# Side-chain swaps in a nanobody against a (2Fe-2S)-binding protein

The target was a (2Fe-2S)-binding protein from a Bdellovibrionales bacterium.

Target sequence: MFSKRPSAKTTASITFLPGGKVVEIKGFSTVLDVALGNKIDLSHSCDGMGSCTTCRVVVEEAPDGQPPRTEVEMERAEERGYSEHERLACQLEPRQGMVIRIPQGR

Starting nanobody, numbered sequentially along the chain: QVQLVESGGGLVQSGDSLRLSCTASGRISSPLVMGWYRQAPGKRRELVADILKSGRPHYADSVKGRFTISRDNTKDTVYLQMNSLKPEDTAVYYCNAVYRYEPGGYWGKGTQVTVSS

The two are predicted to dock like this:
Amino acid sequence: MFSKRPSAKTTASITFLPGGKVVEIKGFSTVLDVALGNKIDLSHSCDGMGSCTTCRVVVEEAPDGQPPRTEVEMERAEERGYSEHERLACQLEPRQGMVIRIPQGR
Amino acid sequence: QVQLVESGGGLVQSGDSLRLSCTASGRISSPLVMGWYRQAPGKRRELVADILKSGRPHYADSVKGRFTISRDNTKDTVYLQMNSLKPEDTAVYYCNAVYRYEPGGYWGKGTQVTVSS
């Protein structure tokens, strides 16, 4: 159960764009898991294995920096020419204050 | 508490321009993101454009090159310049503001934009 308490500084959370939904990240290993656990519409066809690029997101803000890409993610990023802000949500560890944009359309 | 007041909608002809504005009040801090969504009858509300406090814009594919979003953080106001309007742009346009560390966002009441052929 996700808390709706107003004490933002006591829990780690991230924001999904568009829409601006703020969700707690405790108990989730990836940004994809955070999105699915909060019923946020994020494409995923590889069940978190990183073998596809359907869970691509744009990291608009990361105040504490971004974790490095995994090896699988690096391969997909090189194949597709991703910028440093384009990540696979299934390979991205959530960190406090991230603002994650879910691409609309294709 | 938070209020969003839109203005600038109206009835125009295909090819015309309109400028929407929306001012957010009720918080000391500026919104993390402000933007515009639209909803035509029988359709889901869709993002048109939004803009981060940093000034970085984002646009729906259907409006790229025709619409320009900007914001004034000293007034907490977002603007949408809509050029080369098409009948497909007809919708109620809603202002949206998102504040960091608040669940969900805030919405205006909407302003009608109607583009006749």

None of these binders was made or assayed, and every structure and binding effect described is a prediction.

## Leu32Asn and Asp50Glu

The mutant carrying Leu32Asn and Asp50Glu was predicted to bind far worse than its parent, the starting nanobody. In the parent, Leu32 of CDR1 lay against target Thr15 and Val99, while Asp50 of CDR2 formed a salt bridge with target Arg101. The mutant could not be placed reliably. Asparagine brings a polar amide to a largely nonpolar patch, and glutamate holds its charge one carbon farther out, so either swap could have been responsible.

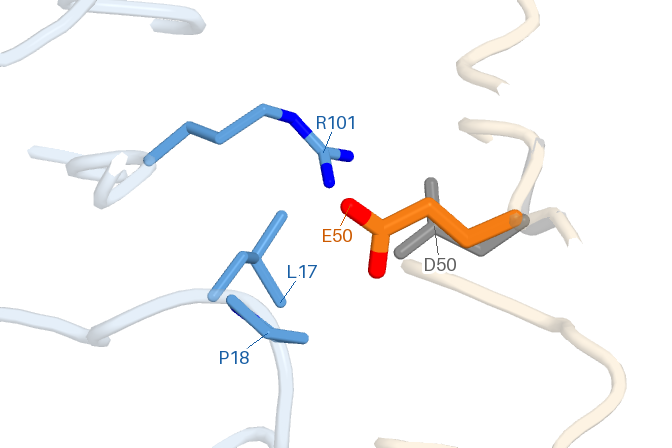
Asp50Glu laid onto the parent's pose near target Leu17, Pro18 and Arg101, with the old side chain gray, the new one orange and target residues blue. Each close-up shows one of several predicted models, with close polar atoms joined by dashes; a bond that most other predictions lack is treated as absent in the text.

## Gly104Thr and Gly105Asn

Gly104Thr and Gly105Asn, both in CDR3, left computed binding about level. The two glycines had only grazed target Gly20 and Gly19, respectively. Thr104 found no lasting partner, but Asn105 hydrogen-bonded to the backbone of both target glycines, and binder Tyr101 settled against target Gln96. The new bonds may merely have replaced bonds to water. The parent was kept.

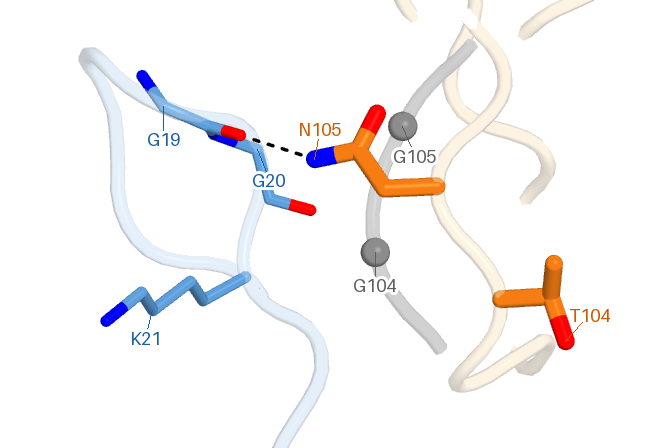
Gly105Asn and Gly104Thr beside target Gly19, Gly20 and Lys21.

## Glu102Asp and Gly104His

With Glu102Asp and Gly104His, predicted binding was essentially unchanged, and the parent stayed. Glu102 had brushed target Gly20 and Val22, and the shorter aspartate brushed only Val22. His104 made no persistent contact. Both CDR3 positions seemed peripheral in this pose.

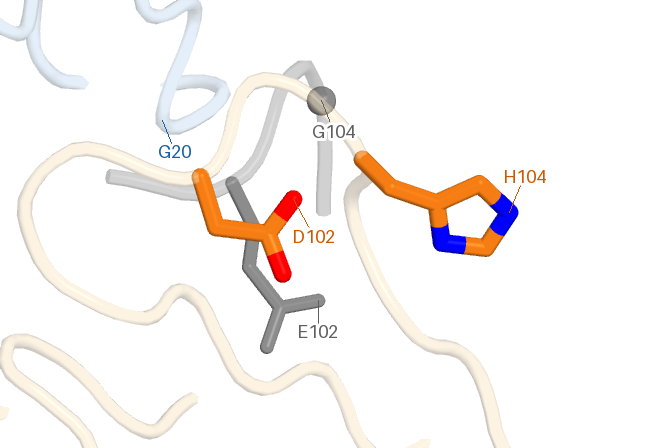
Glu102Asp and Gly104His near target Gly20.

## Leu32Val and Asp50Glu

Pairing Leu32Val with Asp50Glu gave a much poorer predicted binder, with no dependable pose. Valine is nonpolar but may have been too short to cover target Thr15 and Val99. Both mutants containing Glu50 had fared badly, suggesting that the bridge to target Arg101 depended on length as well as charge, although each had also lost Leu32.

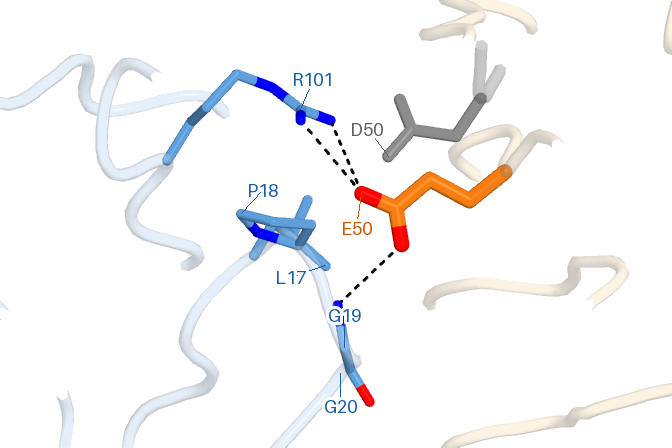
Asp50Glu with target Leu17, Pro18, Gly19, Gly20 and Arg101.

## His58Gln and Glu102Tyr

His58Gln together with Glu102Tyr was expected to hurt greatly. His58 of CDR2 had rested against target Arg101, whose flat guanidinium group can suit a ring as a neighbor. Glutamine offers no ring, while tyrosine added bulk where Glu102 had skimmed target Gly20 and Val22. No trustworthy pose emerged to separate these effects.

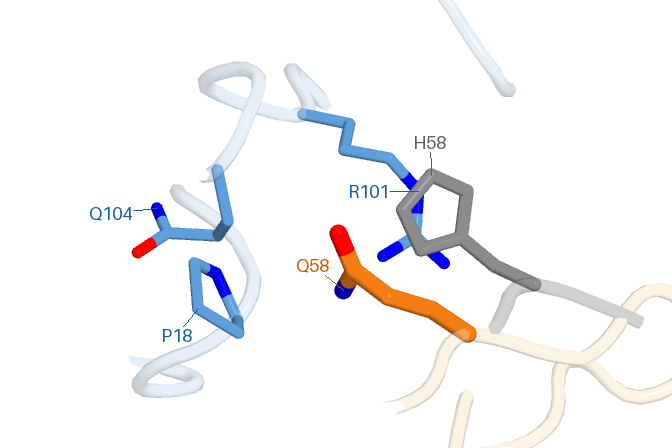
His58Gln near target Pro18, Arg101 and Gln104.

## Leu32Phe and Tyr101Asp

The Leu32Phe, Tyr101Asp mutant was inferior by the score. Phe32 preserved leucine's packing on target Thr15 and Val99. In CDR3, however, Tyr101 had lain against target Ala8 and hydrogen-bonded to Gln96, whereas aspartate only grazed target Lys9. Binder Arg100 also lost its hydrogen bond to the backbone of target Gly97. The lost contacts pointed toward the tyrosine swap, without clearing the phenylalanine.

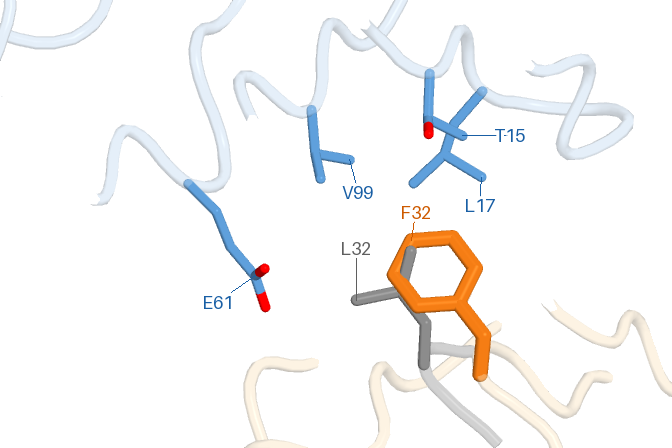
Leu32Phe among target Thr15, Leu17, Glu61 and Val99.

## Leu32His and His58Ile

Computed binding fell steeply with Leu32His and His58Ile, and the mutant's placement was uncertain. A polar ring replaced the leucine on target Thr15 and Val99, and a branched hydrocarbon replaced the ring beside target Arg101. Each site plausibly received chemistry better suited to the other.

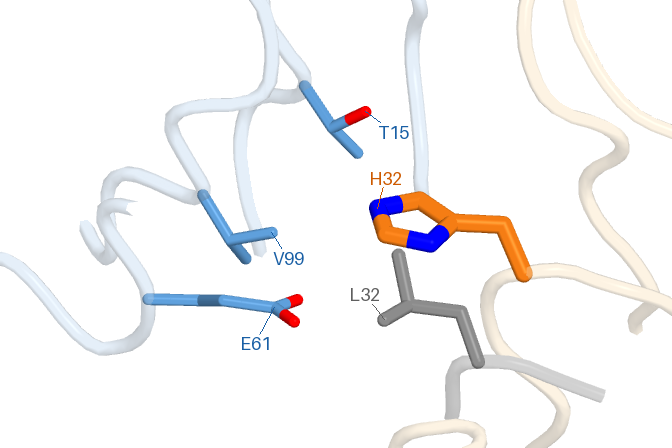
Leu32His near target Thr15, Glu61 and Val99.

## Leu32Met and Arg56Ile

The combination of Leu32Met and Arg56Ile was predicted to bind worse and yielded no reliable pose. Methionine retained a nonpolar chain for the patch at target Thr15 and Val99. Isoleucine, by contrast, could not reproduce the salt bridge from Arg56 of CDR2 to target Glu60, making it the likelier cause.

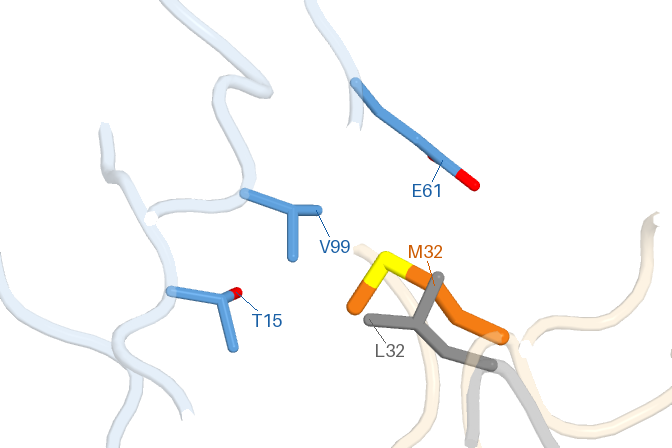
Leu32Met near target Thr15, Glu61 and Val99.

## Arg100Phe and Gly105Phe

Arg100Phe and Gly105Phe produced a poorer predicted binder. Arg100 of CDR3 had formed a salt bridge with target Glu61 and a hydrogen bond to the backbone of Gly97, neither of which a phenyl ring can supply. The second phenylalanine may have crowded target Gly19, which Gly105 had lightly touched. Without a credible pose, both explanations remained tentative.

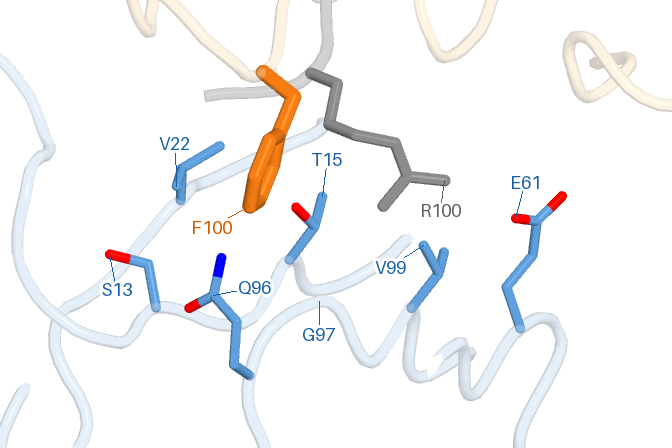
Arg100Phe with target Ser13, Thr15, Val22, Glu61, Gln96, Gly97 and Val99.

## Leu32Met and Tyr99Val

Leu32Met combined with Tyr99Val was superior by the score, and this mutant became the parent. Met32 only brushed target Thr15 and Val22, where leucine had packed on Thr15 and Val99. Binder Tyr99 in CDR3 had lacked a steady partner, and its replacement just reached target Val22.

The larger change was a shift of the whole pose. Binder Pro103 gained a backbone-to-backbone hydrogen bond with target Val22, and framework Tyr37 packed against target Gly19. Binder Leu52 left target Glu60, and Arg100 gave up both its bonds. The benefit probably came from this reseating, which could not be assigned to either swap alone.

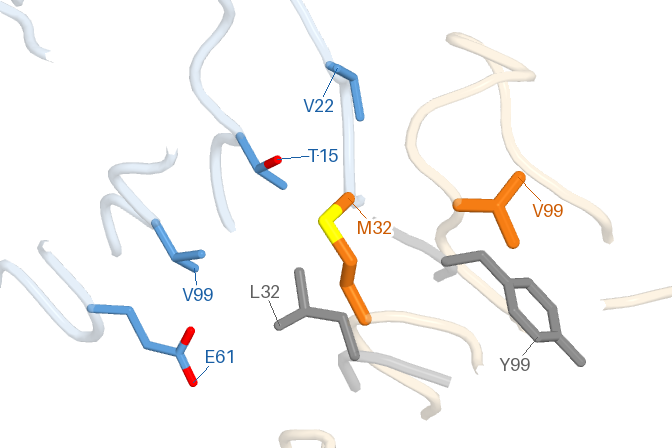
Leu32Met and Tyr99Val with target Thr15, Val22, Glu61 and Val99.

## Met32Phe and Gly105Ala

Met32Phe with Gly105Ala was predicted to bind much worse than the new parent. Phe32 packed on target Glu61 and Val99 in place of methionine's light contacts with Thr15 and Val22. Ala105 grazed target Gly19 and Gly20, where glycine had made no steady contact. Despite this added packing, the backbone bond from binder Pro103 to target Val22 disappeared, perhaps because the rigid ring disturbed the new seating.

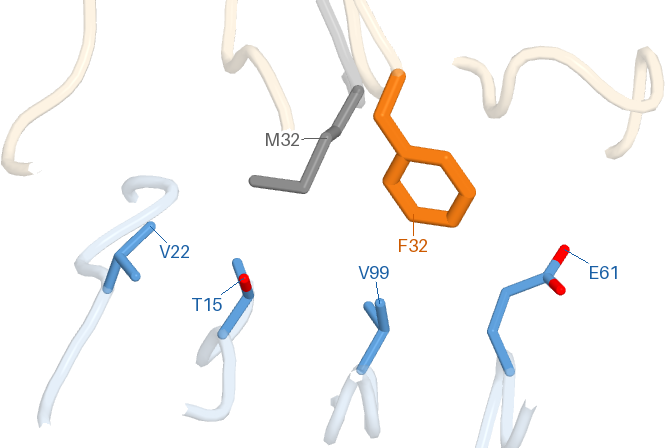
Met32Phe among target Thr15, Val22, Glu61 and Val99.

## Lys53Ser and Val99Tyr

Computed binding went down with Lys53Ser and Val99Tyr. Binder position 53 in CDR2 had no stable contact before or after, and the restored tyrosine lost valine's light touch on target Val22. Binder Arg100 regained its salt bridge with target Glu61, while Pro103 lost its backbone bond to target Val22. This partial return to the starting contacts suggested that the smaller residue at binder position 99 supported the shifted pose, though Ser53 may have contributed.

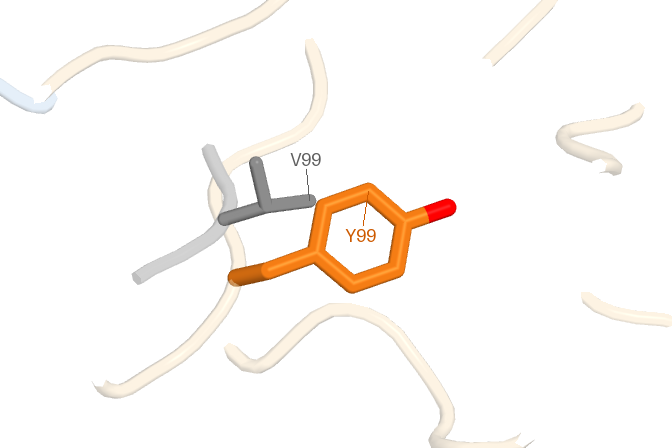
Val99Tyr, with no target residue close enough to be drawn.

## Asp50Ser and Pro103Gln

Asp50Ser and Pro103Gln were expected to hurt severely, and no convincing pose was found. Serine removed the negative charge facing target Arg101. Glutamine removed the proline ring, which may have held CDR3 in shape for its backbone bond to target Val22. Two separate attachment points were thus altered at once.

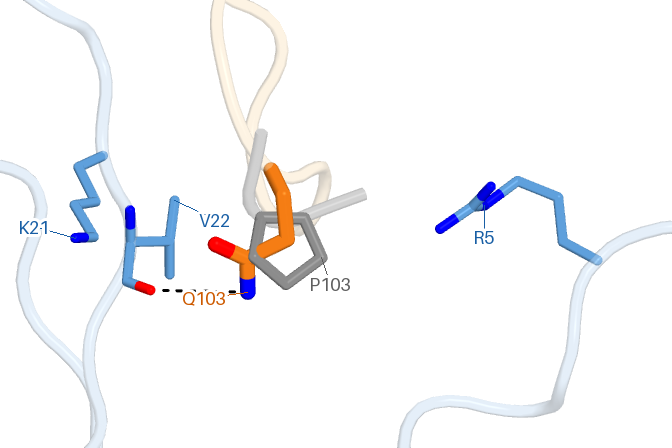
Pro103Gln near target Arg5, Lys21 and Val22.

## His58Tyr and Val98Gln

The His58Tyr, Val98Gln mutant was far inferior by the score and had no secure placement. Tyrosine kept a ring for target Arg101, but a larger one than histidine's. Val98 of CDR3 had sat against target Gly20, where the absence of a side chain lets a partner approach closely. A longer, polar glutamine may have found no room there.

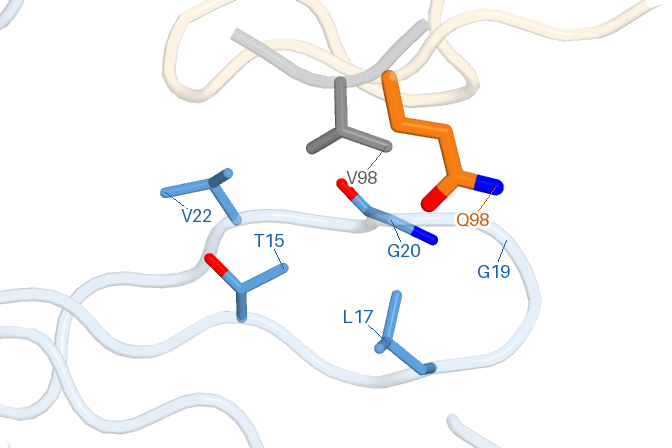
Val98Gln with target Thr15, Leu17, Gly19, Gly20 and Val22.

## Leu52Val and Arg56Ile

Leu52Val and Arg56Ile, both in CDR2, made a far poorer predicted binder whose pose was unresolved. In this parent, Leu52 packed on target Glu61, and Arg56 held target Glu60 through both a salt bridge and a backbone hydrogen bond. Valine shortened the first side chain, and isoleucine could make neither bond. As in the earlier Ile56 mutant, this acidic edge appeared to need a positive partner.

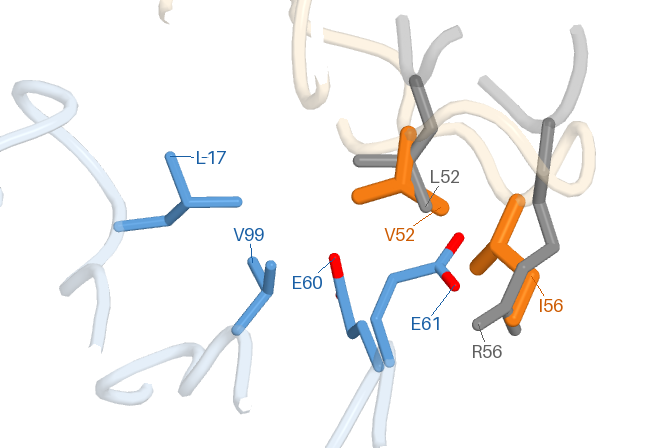
Leu52Val and Arg56Ile near target Leu17, Glu60, Glu61 and Val99.

## Leu52Arg and Pro103Tyr

With Leu52Arg and Pro103Tyr, computed binding dropped sharply. Arginine might seem a match for target Glu61, but leucine had served there by packing, and a second positive charge near binder Arg56 could have been hard to accommodate. Tyrosine meanwhile replaced the proline whose backbone bonded to target Val22. The mutant gave no reliable pose on which to test either idea.

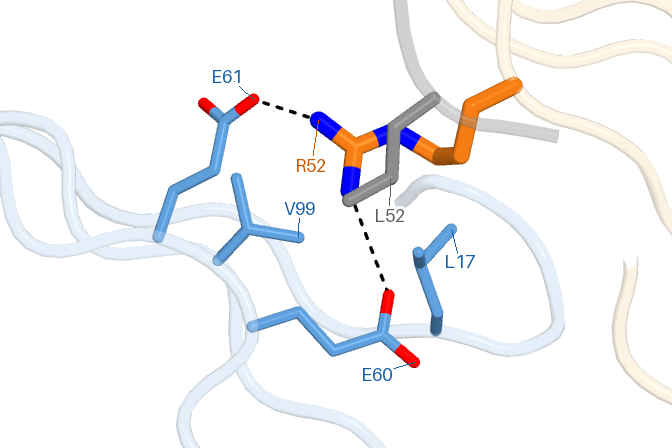
Leu52Arg near target Leu17, Glu60, Glu61 and Val99.

## Val98Ala and Gly105Ala

The mutant with Val98Ala and Gly105Ala was predicted to bind far better and became the parent. Ala98 still packed on target Gly20, and Ala105 lightly touched target Gly19, Gly20 and Lys21, where glycine had held no steady contact. Binder Asn96 gained a hydrogen bond to the backbone of target Gly19, and Tyr101 packed on target Gln96. Binder Pro103 moved against target Glu24, and the backbone bond to target Val22 now came from Gly104.

Trimming position 98 may have let CDR3 settle closer to the target's glycine loop. Ala105 had also appeared in a much poorer predicted binder alongside Phe32, so it was no guarantee of improvement, and neither alanine was tried alone.

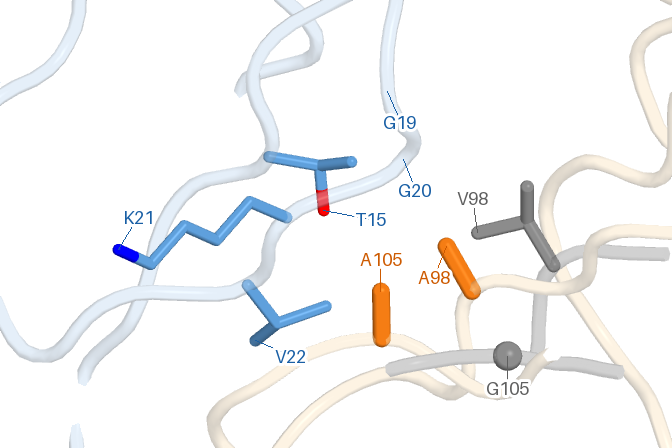
Val98Ala and Gly105Ala with target Thr15, Gly19, Gly20, Lys21 and Val22.

## Pro103Ala and Gly104Tyr

Pro103Ala with Gly104Tyr was expected to hurt badly, and the parent was retained. Ala103 merely brushed target Val22, whereas proline had packed on Glu24. Tyr104 lost glycine's backbone bond to target Val22 and found no steady replacement. Binder Ala105 packed more fully on target Gly20, evidently without compensating. Position 104 had accepted threonine and histidine in the starting pose, but may have become more demanding once its backbone engaged the target.

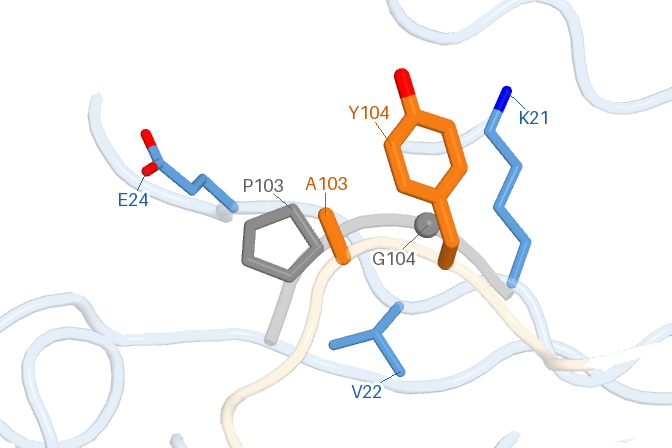
Pro103Ala and Gly104Tyr near target Lys21, Val22 and Glu24.

## The resulting nanobody

The best design carried Leu32Met, Val98Ala, Tyr99Val and Gly105Ala. It was a far better predicted binder than the starting nanobody, and its interface was modelled with confidence.

Final sequence: QVQLVESGGGLVQSGDSLRLSCTASGRISSPMVMGWYRQAPGKRRELVADILKSGRPHYADSVKGRFTISRDNTKDTVYLQMNSLKPEDTAVYYCNAAVRYEPGAYWGKGTQVTVSS

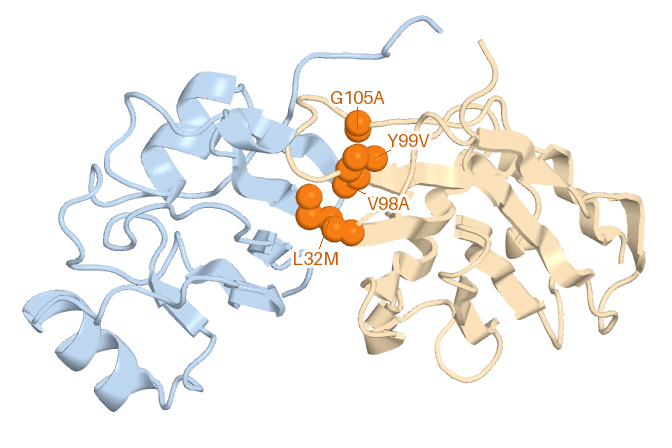
The whole final complex, with the target pale blue, the binder pale orange and the side chains that differ from the start as orange spheres.

## What the target wants from a binder

The predictions favored a close fit around target residues 17 to 22. Binder Val33 packed on target Leu17, Leu47 and Tyr37 on Pro18, and Trp107 on Gly19, while Tyr37 and Asn96 hydrogen-bonded to the Gly19 backbone. In CDR3, the preferred combination was compact: alanine at 98 and 105, valine at 99, and Pro103 and Gly104 to meet target Glu24 and the Val22 backbone. Binder Met32 supplied a flexible nonpolar chain against target Thr15, and Tyr101 a ring and hydrogen bond for target Gln96.

On the charged side, the predictions favored keeping binder Asp50 and His58 at target Arg101, Arg56 at target Glu60, and Leu52 against target Glu61. The salt bridge from binder Arg100, in contrast, was absent from the best design.

Since every mutant carried two swaps, the cautions are inferences. The predictions argued against altering those CDR2 contacts, placing polar or aromatic residues at binder position 32, enlarging position 98, or replacing the Pro103 and Gly104 pair once it lay against the target. Added contacts alone did not ensure better computed binding, and both gains came with smaller side chains at binder position 98 or 99 and new bonds to the target's backbone.